# Reshaping a minibinder around a phenylalanine on its target

A phenylalanine stood out from a helical surface of the target, a nucleotidyl-binding protein from Campylobacterota. With a methionine, an isoleucine and a glycine, it formed a nonpolar patch bordered by polar and charged side chains.

Target sequence: MSGITFSKINLSHLIDHHIALLERFGIKDEVPFSLIFFSLEERKEIDSLEMFQRILRRTDAIFNHSNHYVVMLTGTDWNGATEVLSGIQNFLDQEPFDNVVTYPEDGADAKALLHRLRDLVETNCNIKTDLLK

The starting minibinder, 84 residues long: SAEAEELERLKRYLRFYEEKFRETLAELEGVDDPELRREAEELAEKFREVRRRVFEEGEVDEEAVRQIGKAVFEFIVKFYKRNR

Predicted complex (target, then binder):
Amino acid sequence: MSGITFSKINLSHLIDHHIALLERFGIKDEVPFSLIFFSLEERKEIDSLEMFQRILRRTDAIFNHSNHYVVMLTGTDWNGATEVLSGIQNFLDQEPFDNVVTYPEDGADAKALLHRLRDLVETNCNIKTDLLK
Amino acid sequence: SAEAEELERLKRYLRFYEEKFRETLAELEGVDDPELRREAEELAEKFREVRRRVFEEGEVDEEAVRQIGKAVFEFIVKFYKRNR
């Protein structure tokens, strides 16, 4: 079993909780995490969330509303996140937009990170999603 | 340079696809599915050739890397659908 699926309401709180844990253990400047966005509107044989969870690690968290997904990739810098997102987008025959933000480079807390990701998603994909509000 | 940066990006993607493929192959060893084993062997051979061209010859072939990556993900999905 890999990534755990959460409703959108917990996204901001889980991100800030993760940051608080990094601070408590004194590793916040050494262990990045990333958020990636994708949608499943053009599904093929993989409309099952369980199949994507096999690609992700047990520490990764999936947030879903409708057909929109945000994944928190723990211990993952920008390059690693783009590898994961690119693989998903390639499988889904989607354009390879880098809808990726990375802590701490792209924001110091959930609010900043989600705001930047929302801007990227709206600019790159013209998508507005309740997950990033 | 732009071409050197693109080559390094393709190498990163191939390493990622290879990692995911190997993880699935390890699980396949515990499964009695000769058809999937044959498919895995065929995919591994194709993967090695793309990897050789990119890593050893410096070939900047984005389409080849995209196609082999898609084949890896399709194999992974097929494996898990049959062996839940």
């Amino acid at each position: 079993m890999s990534g755990i699926t959460f409703s959108k309401i917990n996204l901001s709180h889980l991100i800030d909780h993760h940051i608080a844990l990094l601070e408590r253990f004194g590793i916040k400047d050494e262990v990045p995490f990333s958020l990636i966005f994708f949608s499943l509107e053009e599904r093929k044989e993989i409309d099952s969330l369980e199949m994507f969870q096999r690609i992700l690690r047990r520490t990764d968290a999936i947030f879903n509303h409708s057909n929109h997904y945000v994944v928190m990739l723990t211990g993952t810098d920008w390059n690693g996140a783009t590898e994961v997102l690119s693989g998903i987008q390639n499988f889904l025959d989607q354009e390879p937009f880098d809808n990726v933000v990375t802590y701490p480079e792209d924001g110091a807390d959930a609010k900043a990170l989600l705001h930047r990701l929302r801007d990227l998603v709206e600019t790159n994909c013209n998508i507005k999603t309740d997950l990033l509000k | 340079s732009a071409e050197a940066e693109e080559l390094e990006r393709l190498k990163r993607y191939l390493r990622f696809y290879e990692e995911k493929f190997r993880e699935t192959l390890a699980e396949l060893e515990g499964v009695d599915d000769p058809e999937l084993r044959r498919e895995a062997e065929e995919l591994a051979e194709k993967f090695r050739e793309v990897r050789r061209r990119v890593f050893e010859e410096g070939e900047v072939d984005e389409e080849a890397v995209r196609q082999i990556g898609k084949a890896v993900f399709e194999f992974i999905v097929k494996f898990y659908k049959r062996n839940r």

The binder faced that phenylalanine, Phe91, and its surroundings with helices 1 and 3. Every structure and binding outcome here was computed rather than measured. Each mutant was made from the best design so far, called the parent, and compared with it.

## 1. Y13V and K70Y

In binder helix 1, Tyr13 rested against target Glu83 and Ser86, while Lys70 in helix 3 formed a salt bridge with target Asp93. The predicted effect on binding was strongly negative. No reliable bound structure emerged, perhaps because valine offered less surface and tyrosine lacked lysine's charge.

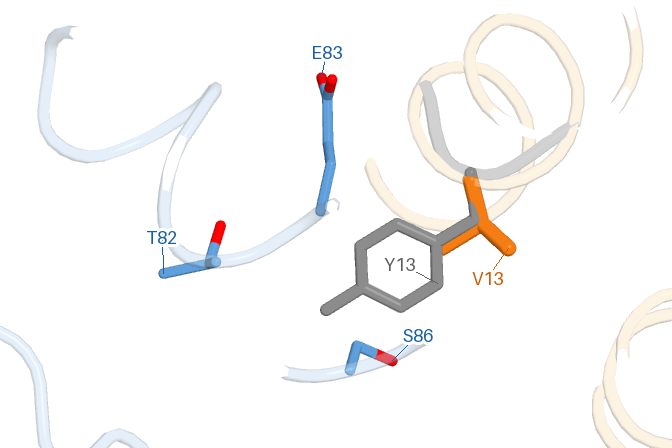
Y13V overlaid on the parent's pose, with the old side chain gray, the new one orange, and target Thr82, Glu83 and Ser86 blue. Dashes in these pictures mark polar contacts in a single prediction; the description keeps to bonds found in a majority of the models.

## 2. Y13W and E74W

Tryptophan replaced both Tyr13, beside target Glu83 and Ser86, and Glu74, which touched target Phe91 from helix 3. This was probably a much worse binder, according to the prediction. Its placement was uncertain, and the bulky rings may not have fitted.

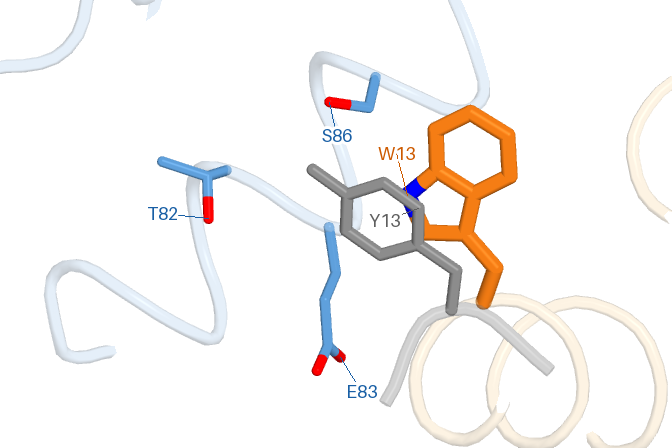
Y13W beside target Thr82, Glu83 and Ser86.

## 3. F16Y, F73E, V77Y and Y80F

Binder Phe16 touched target Glu83 and Val84. Along helix 3, Phe73 covered target Ile55, Gly87 and Phe91, Val77 met target Met51 and Phe91, and Tyr80 leaned on target Arg54. Affinity was estimated to be far lower than the parent's, with no dependable pose. Burying glutamate in a nonpolar patch was a plausible cost, though it was not tested alone.

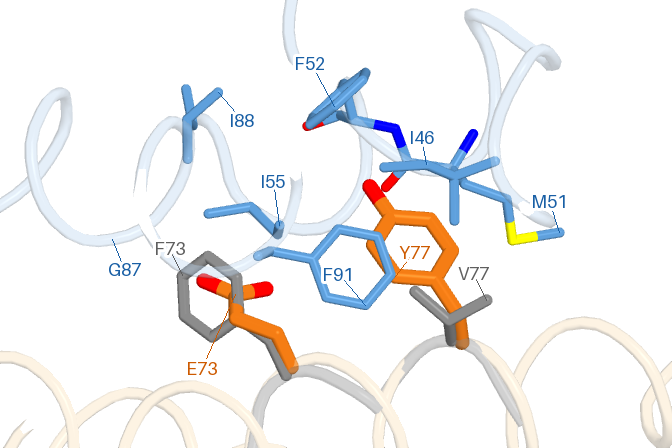
F73E and V77Y on the parent's pose, near target Met51, Ile55 and Phe91.

## 4. R12V, R66G, F73I and E74L

Binder Arg12 touched target Asn79 and paired with Glu83, Arg66 hydrogen-bonded through its backbone to target Asn90, and Phe73 and Glu74 both met target Phe91. Computed binding came out much weaker than the parent's. The complex was unresolved, so losing a salt bridge and an aromatic ring was only a possible explanation.

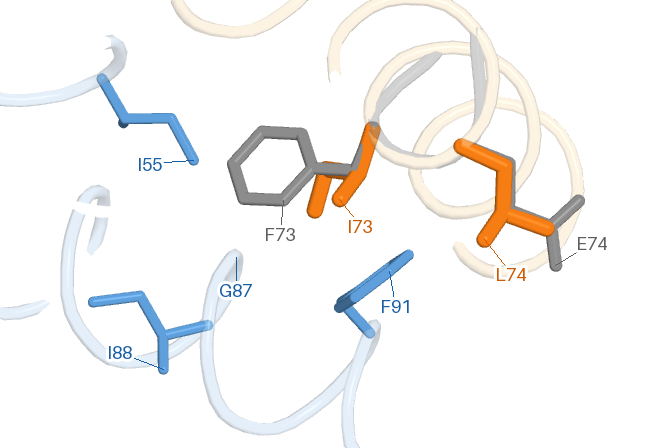
F73I and E74L on the parent's pose, near target Ile55, Gly87 and Phe91.

## 5. R12K, G69L, F73M and Y80D

Binder Gly69 only grazed target Asn90, while Arg12, Phe73 and Tyr80 engaged the target's Glu83, nonpolar patch and Arg54, respectively. On this prediction, the changes would make binding far weaker. No clear docking arrangement appeared. Leucine may have crowded a spot where glycine let the helices approach closely, but any of the four could have contributed.

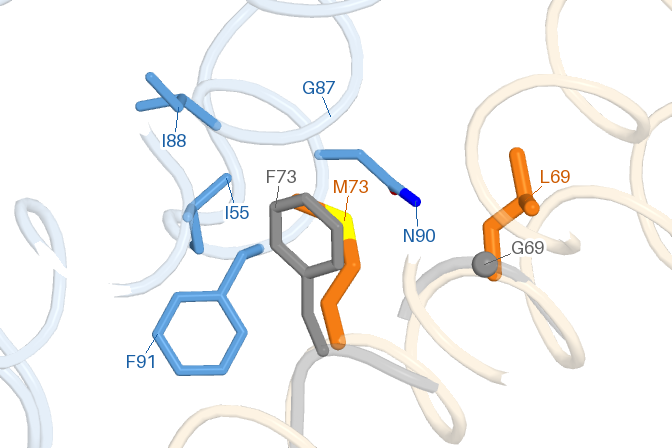
F73M and G69L on the parent's pose, near target Gly87, Asn90 and Phe91.

## 6. R12K and E74M

These changes altered the binder's Arg12, paired with target Glu83, and Glu74, next to target Phe91. The modelled binder held the target much less firmly and found no settled position. Lysine kept the charge, so arginine's reach and hydrogen bonding may have mattered, unless the loss came from E74M.

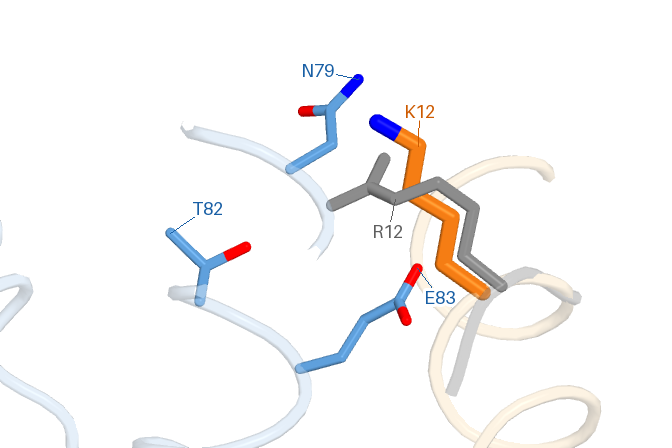
R12K on the parent's pose, near target Asn79, Thr82 and Glu83.

## 7. R12F and K20R

In binder helix 1, Arg12 bridged to target Glu83, and Lys20 donated a hydrogen bond to the backbone of target Ile55. The computed effect on binding was sharply negative. The new contacts could not be trusted, but phenylalanine cannot form a salt bridge, and arginine may have suited the backbone contact poorly.

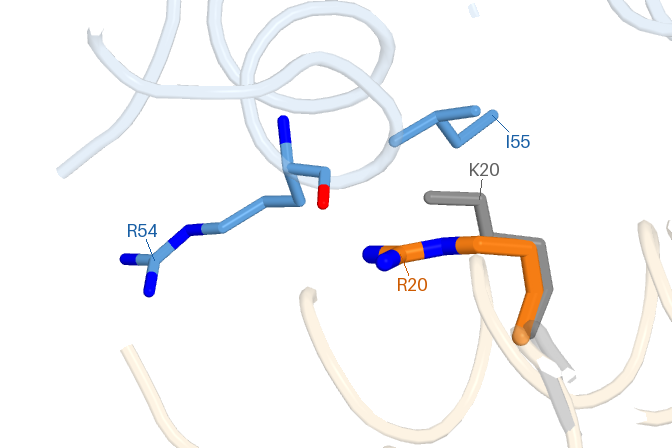
K20R on the parent's pose, near target Arg54 and Ile55.

## 8. R12Q and R84K

Binder Arg12 lay against target Asn79 and Glu83, whereas the terminal Arg84 merely brushed target Glu50. The prediction marked this as probably a far poorer binder, without a credible pose. Since R84K was a mild change at the edge, removing the charge opposite Glu83 seemed the likelier cause.

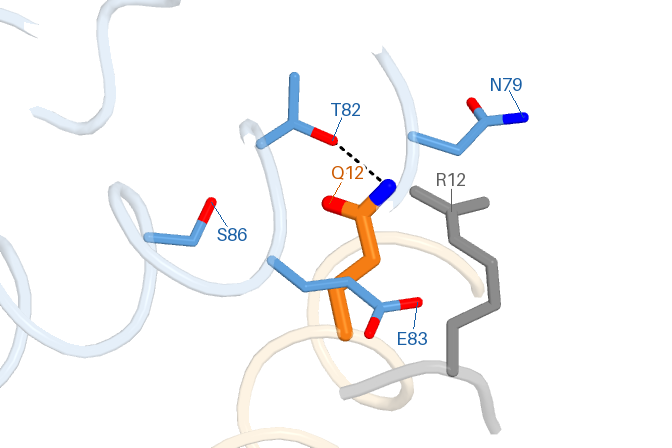
R12Q beside target Asn79, Thr82, Glu83 and Ser86.

## 9. R12Q, F16Q, K20Y and K70M

Binder Arg12 and Lys70 paired with target Glu83 and Asp93, Phe16 touched target Glu83 and Val84, and Lys20 bonded to target Ile55. Estimated affinity fell far below the parent's. No convincing complex formed, plausibly because both salt bridges and an aromatic contact were removed together.

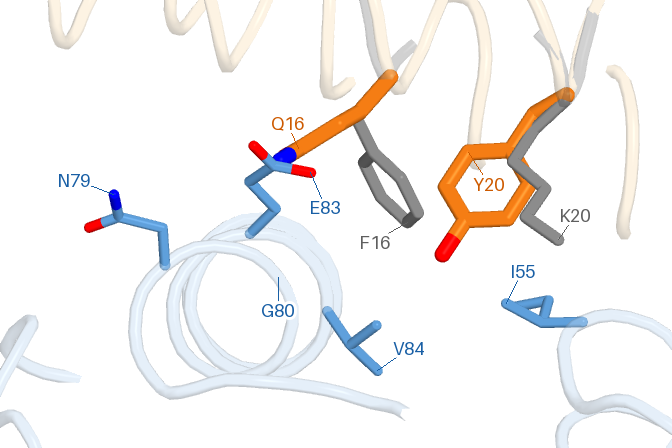
K20Y and F16Q on the parent's pose, near target Ile55, Glu83 and Val84.

## 10. F16Y and Y17T

Of these neighbouring binder rings, Phe16 met target Glu83 and Val84, and Tyr17 lay over target Gly87. Predicted binding came out much weaker, and the pose was left in doubt. Threonine may have been too short to cover the glycine, or the added hydroxyl at position 16 costly to bury.

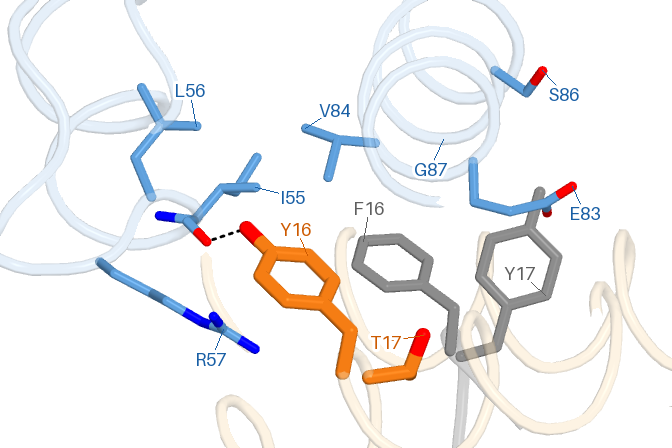
F16Y and Y17T beside target Glu83, Val84, Ser86 and Gly87.

## 11. R66A, F73L, E74K and R84A

Binder Arg66 contacted target Asn90, Phe73 and Glu74 shared target Phe91, and Arg84 scarcely reached target Glu50. By this calculation, the changes would weaken binding greatly. Leucine was still nonpolar, so ring shape at position 73 may have mattered, but no reliable structure was available to support that idea.

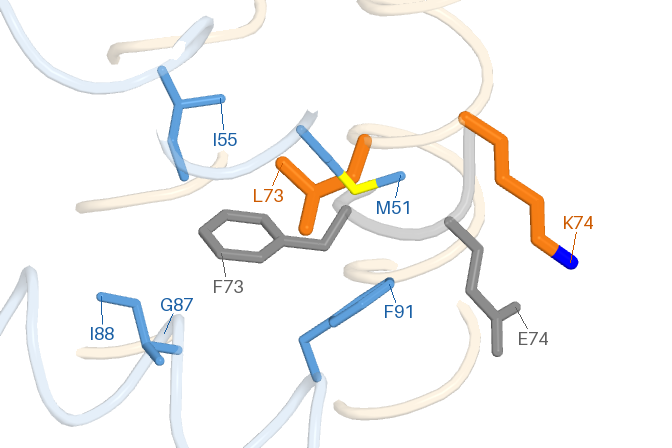
F73L and E74K beside target Met51, Ile55 and Phe91.

## 12. P34E and V77Y

Pro34 in binder helix 2 had no lasting target contact, while Val77 touched target Met51 and Phe91. The binder was predicted to hold the target more firmly, and this mutant became the parent.

Tyr77 kept valine's partners and also reached target Asp47. Binder Ile76 gained contact with Met51, although Arg66 lost its packing against target Asn90. The larger ring probably covered the patch more fully, with its polar tip suited to the edge, though P34E may also have helped. V77Y had appeared in mutant 3 too, where its companions may have masked a benefit.

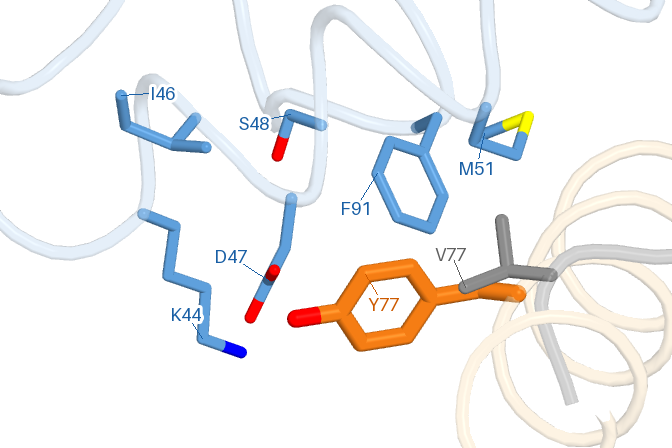
V77Y beside target Asp47, Met51 and Phe91.

## 13. E27D and F73R

Glu27 in binder helix 1 skimmed target Arg54, and Phe73 sat on target Ile55, Gly87 and Phe91. The expected effect on binding was strongly negative, with no well-defined pose. As with glutamate earlier, a charge at position 73 probably suited the nonpolar surroundings badly.

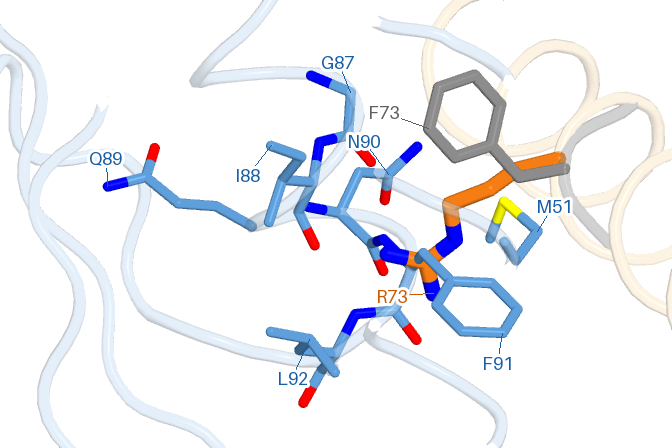
F73R on the parent's pose, near target Met51, Gly87 and Phe91.

## 14. R22E, R48E, Q67R and Y80F

Arg22, Arg48 and Gln67, one in each binder helix, made no steady target contact, while Tyr80 leaned on target Arg54. The prediction pointed to a better binder, and all four changes were carried forward.

Phe80 lay against target Glu50 as well as Arg54. Binder Tyr17 gained a hydrogen bond to target Asn90, while Lys81 lost contact with target Asp47. A ring without the hydroxyl apparently sufficed against the carbon stems of charged side chains, but the gain could also have come from the altered surface charges.

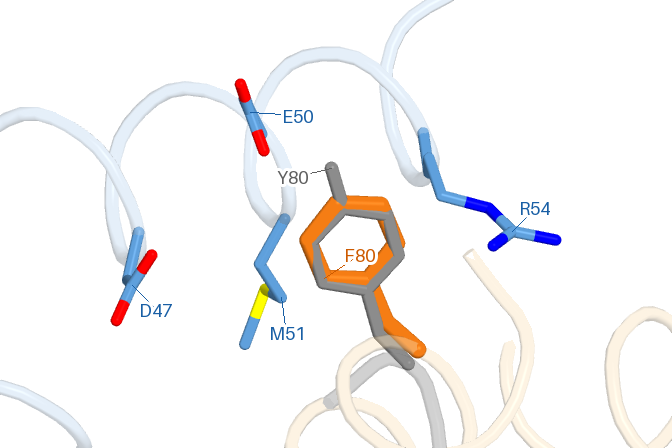
Y80F beside target Asp47, Glu50, Met51 and Arg54.

## 15. Y13N, F16R, R66K and Y77R

Binder Tyr13 and Phe16 flanked target Glu83, Arg66 held target Asn90, and Tyr77 spanned target Asp47, Met51 and Phe91. Affinity was estimated to be lower than the parent's.

The binder docked differently. Its Asn13 bonded to target Asp119 and Thr123, Lys66 touched target Phe97 and Asn124, and Arg77 bonded to target Ser86. Binder Arg16 paired with target Asp98 and Asp106 but sat near the like-charged Arg116. These new contacts apparently did not repay the lost aromatic packing.

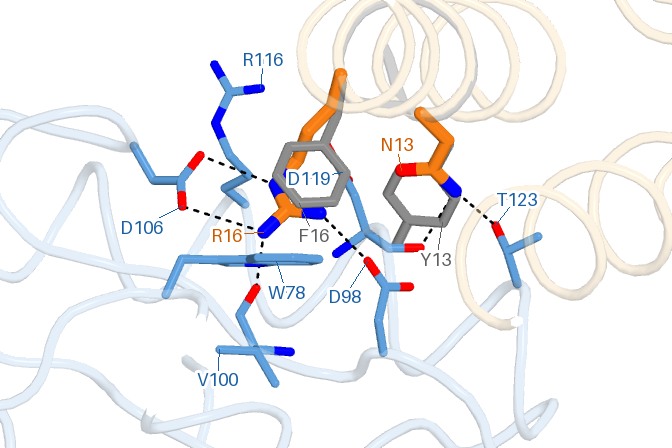
F16R and Y13N, with the parent laid onto the new pose, near target Asp98, Asp106, Arg116 and Asp119.

## 16. R66K and F80P

Binder Arg66 engaged target Asn90, and Phe80 lay across target Glu50 and Arg54. Modelled binding came out far weaker than the parent's. Lys66 preserved the Asn90 contacts, but Pro80 hardly reached Arg54, and binder Arg12 lost a hydrogen bond to the backbone of target Asn79. Proline was the likelier culprit, since it removed the ring and tends to disrupt helices.

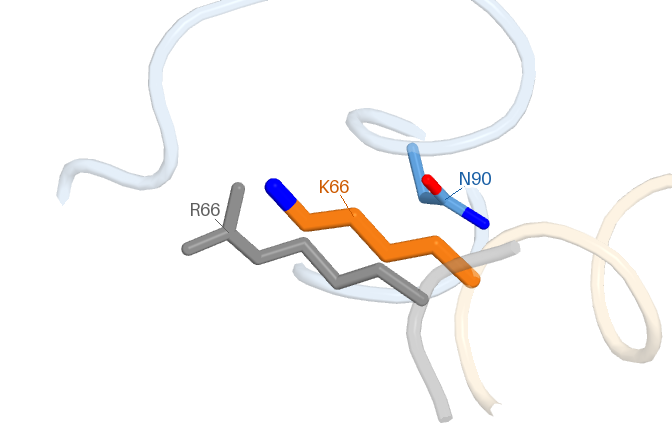
R66K beside target Asn90.

## 17. R66S and Y77F

Binder Arg66 rested on target Asn90, and Tyr77 touched target Asp47, Met51 and Phe91. On this prediction, the pair would make binding weaker. Ser66 kept the backbone bond to Asn90 and traded packing for another hydrogen bond. Phe77 gained target Phe52 and Ile55 but lost Asp47, while target Met51 exchanged binder Phe73 for Lys81. The tyrosine hydroxyl may have helped position the ring, though shortening residue 66 could also explain the result.

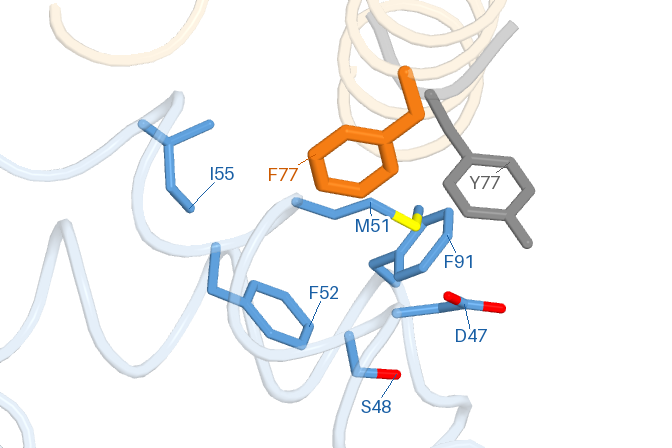
Y77F beside target Asp47, Met51, Phe52, Ile55 and Phe91.

## 18. E6L and A71E

Neither Glu6 in binder helix 1 nor Ala71 in helix 3 touched the target consistently. The modelled binder held the target more firmly, and this mutant became the parent.

The new side chains made no steady contact either. Elsewhere, binder Tyr13 reached target Thr82, Tyr17 bonded to target Ser86, and Arg66 bonded to the backbone of target Gln94. A small adjustment of the helices was possible, but the contacts did not reveal how the changes acted.

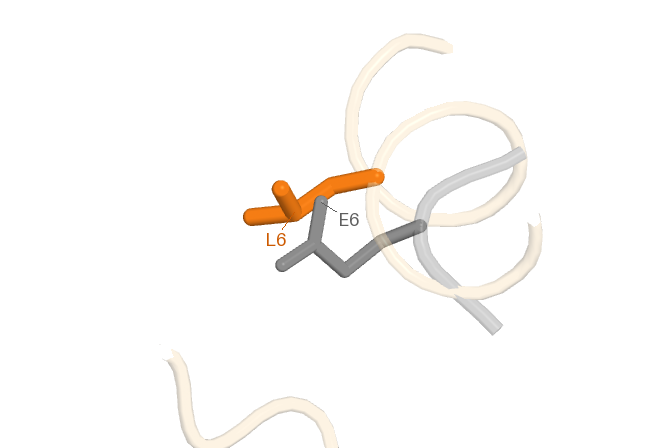
E6L, with no target residue near enough to be drawn.

## 19. Y17F and F80L

Binder Tyr17 hydrogen-bonded to target Ser86 and Asn90, and Phe80 covered target Glu50 and Arg54. The predicted effect on binding was strongly negative.

Phe17 lay on target Gly87 without either bond. Leu80 kept its partners and added target Met51, and binder Arg84 gained contact with target Asp47. However, binder Arg9 lost its salt bridge to target Asp98, and Arg12 its bonds to target Asn79 and Thr82. With the losses clustered on helix 1, the missing hydroxyl seemed the likelier cause, though it was not isolated.

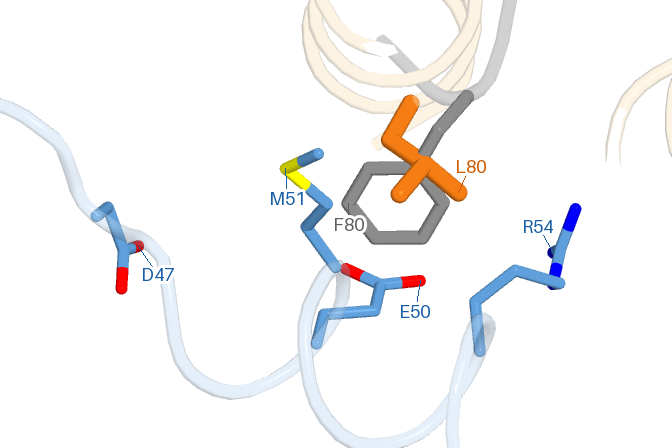
F80L beside target Asp47, Glu50, Met51 and Arg54.

## What the target wanted from a binder

Mutant 18 was the best design overall, predicted to bind far better than the start. It carried E6L, R22E, P34E, R48E, Q67R, A71E, V77Y and Y80F.

Final sequence: SAEAELLERLKRYLRFYEEKFEETLAELEGVDDEELRREAEELAEKFEEVRRRVFEEGEVDEEAVRRIGKEVFEFIYKFFKRNR

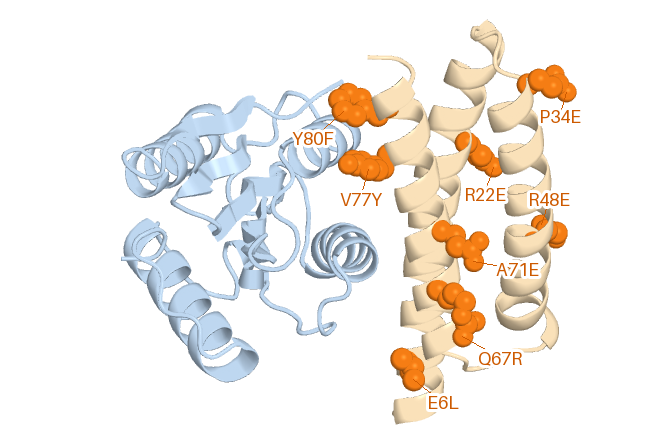
The final complex, with the target pale blue, the binder pale orange, and side chains that differ from the start as orange spheres.

On binder helix 3, the predictions favored aromatic rings: Phe73 over target Met51, Ile55, Gly87 and Phe91, Tyr77 extending from that patch to Asp47, and Phe80 against target Glu50 and Arg54. On helix 1, they favored Tyr13 and Phe16 around target Glu83, with Tyr17 offering its hydroxyl to target Ser86 and Asn90.

Around this core, the favored design matched charges. Binder Arg9, Arg12 and Lys70 paired with target Asp98, Glu83 and Asp93, respectively. Binder Lys81 and Arg84 paired with target Asp47, and Glu27 with target Arg54. Binder Lys20 and Arg66 added hydrogen bonds to the target's backbone.

The predictions disfavored mutants that replaced the binder's Arg12 or Phe73, even conservatively, altered the helix 1 rings at the interface, or put proline at position 80. Because changes always came in groups, these preferences remained inferences. Every predicted gain kept the interface rings aromatic and the charged anchors in place, and included changes outside the contact surface.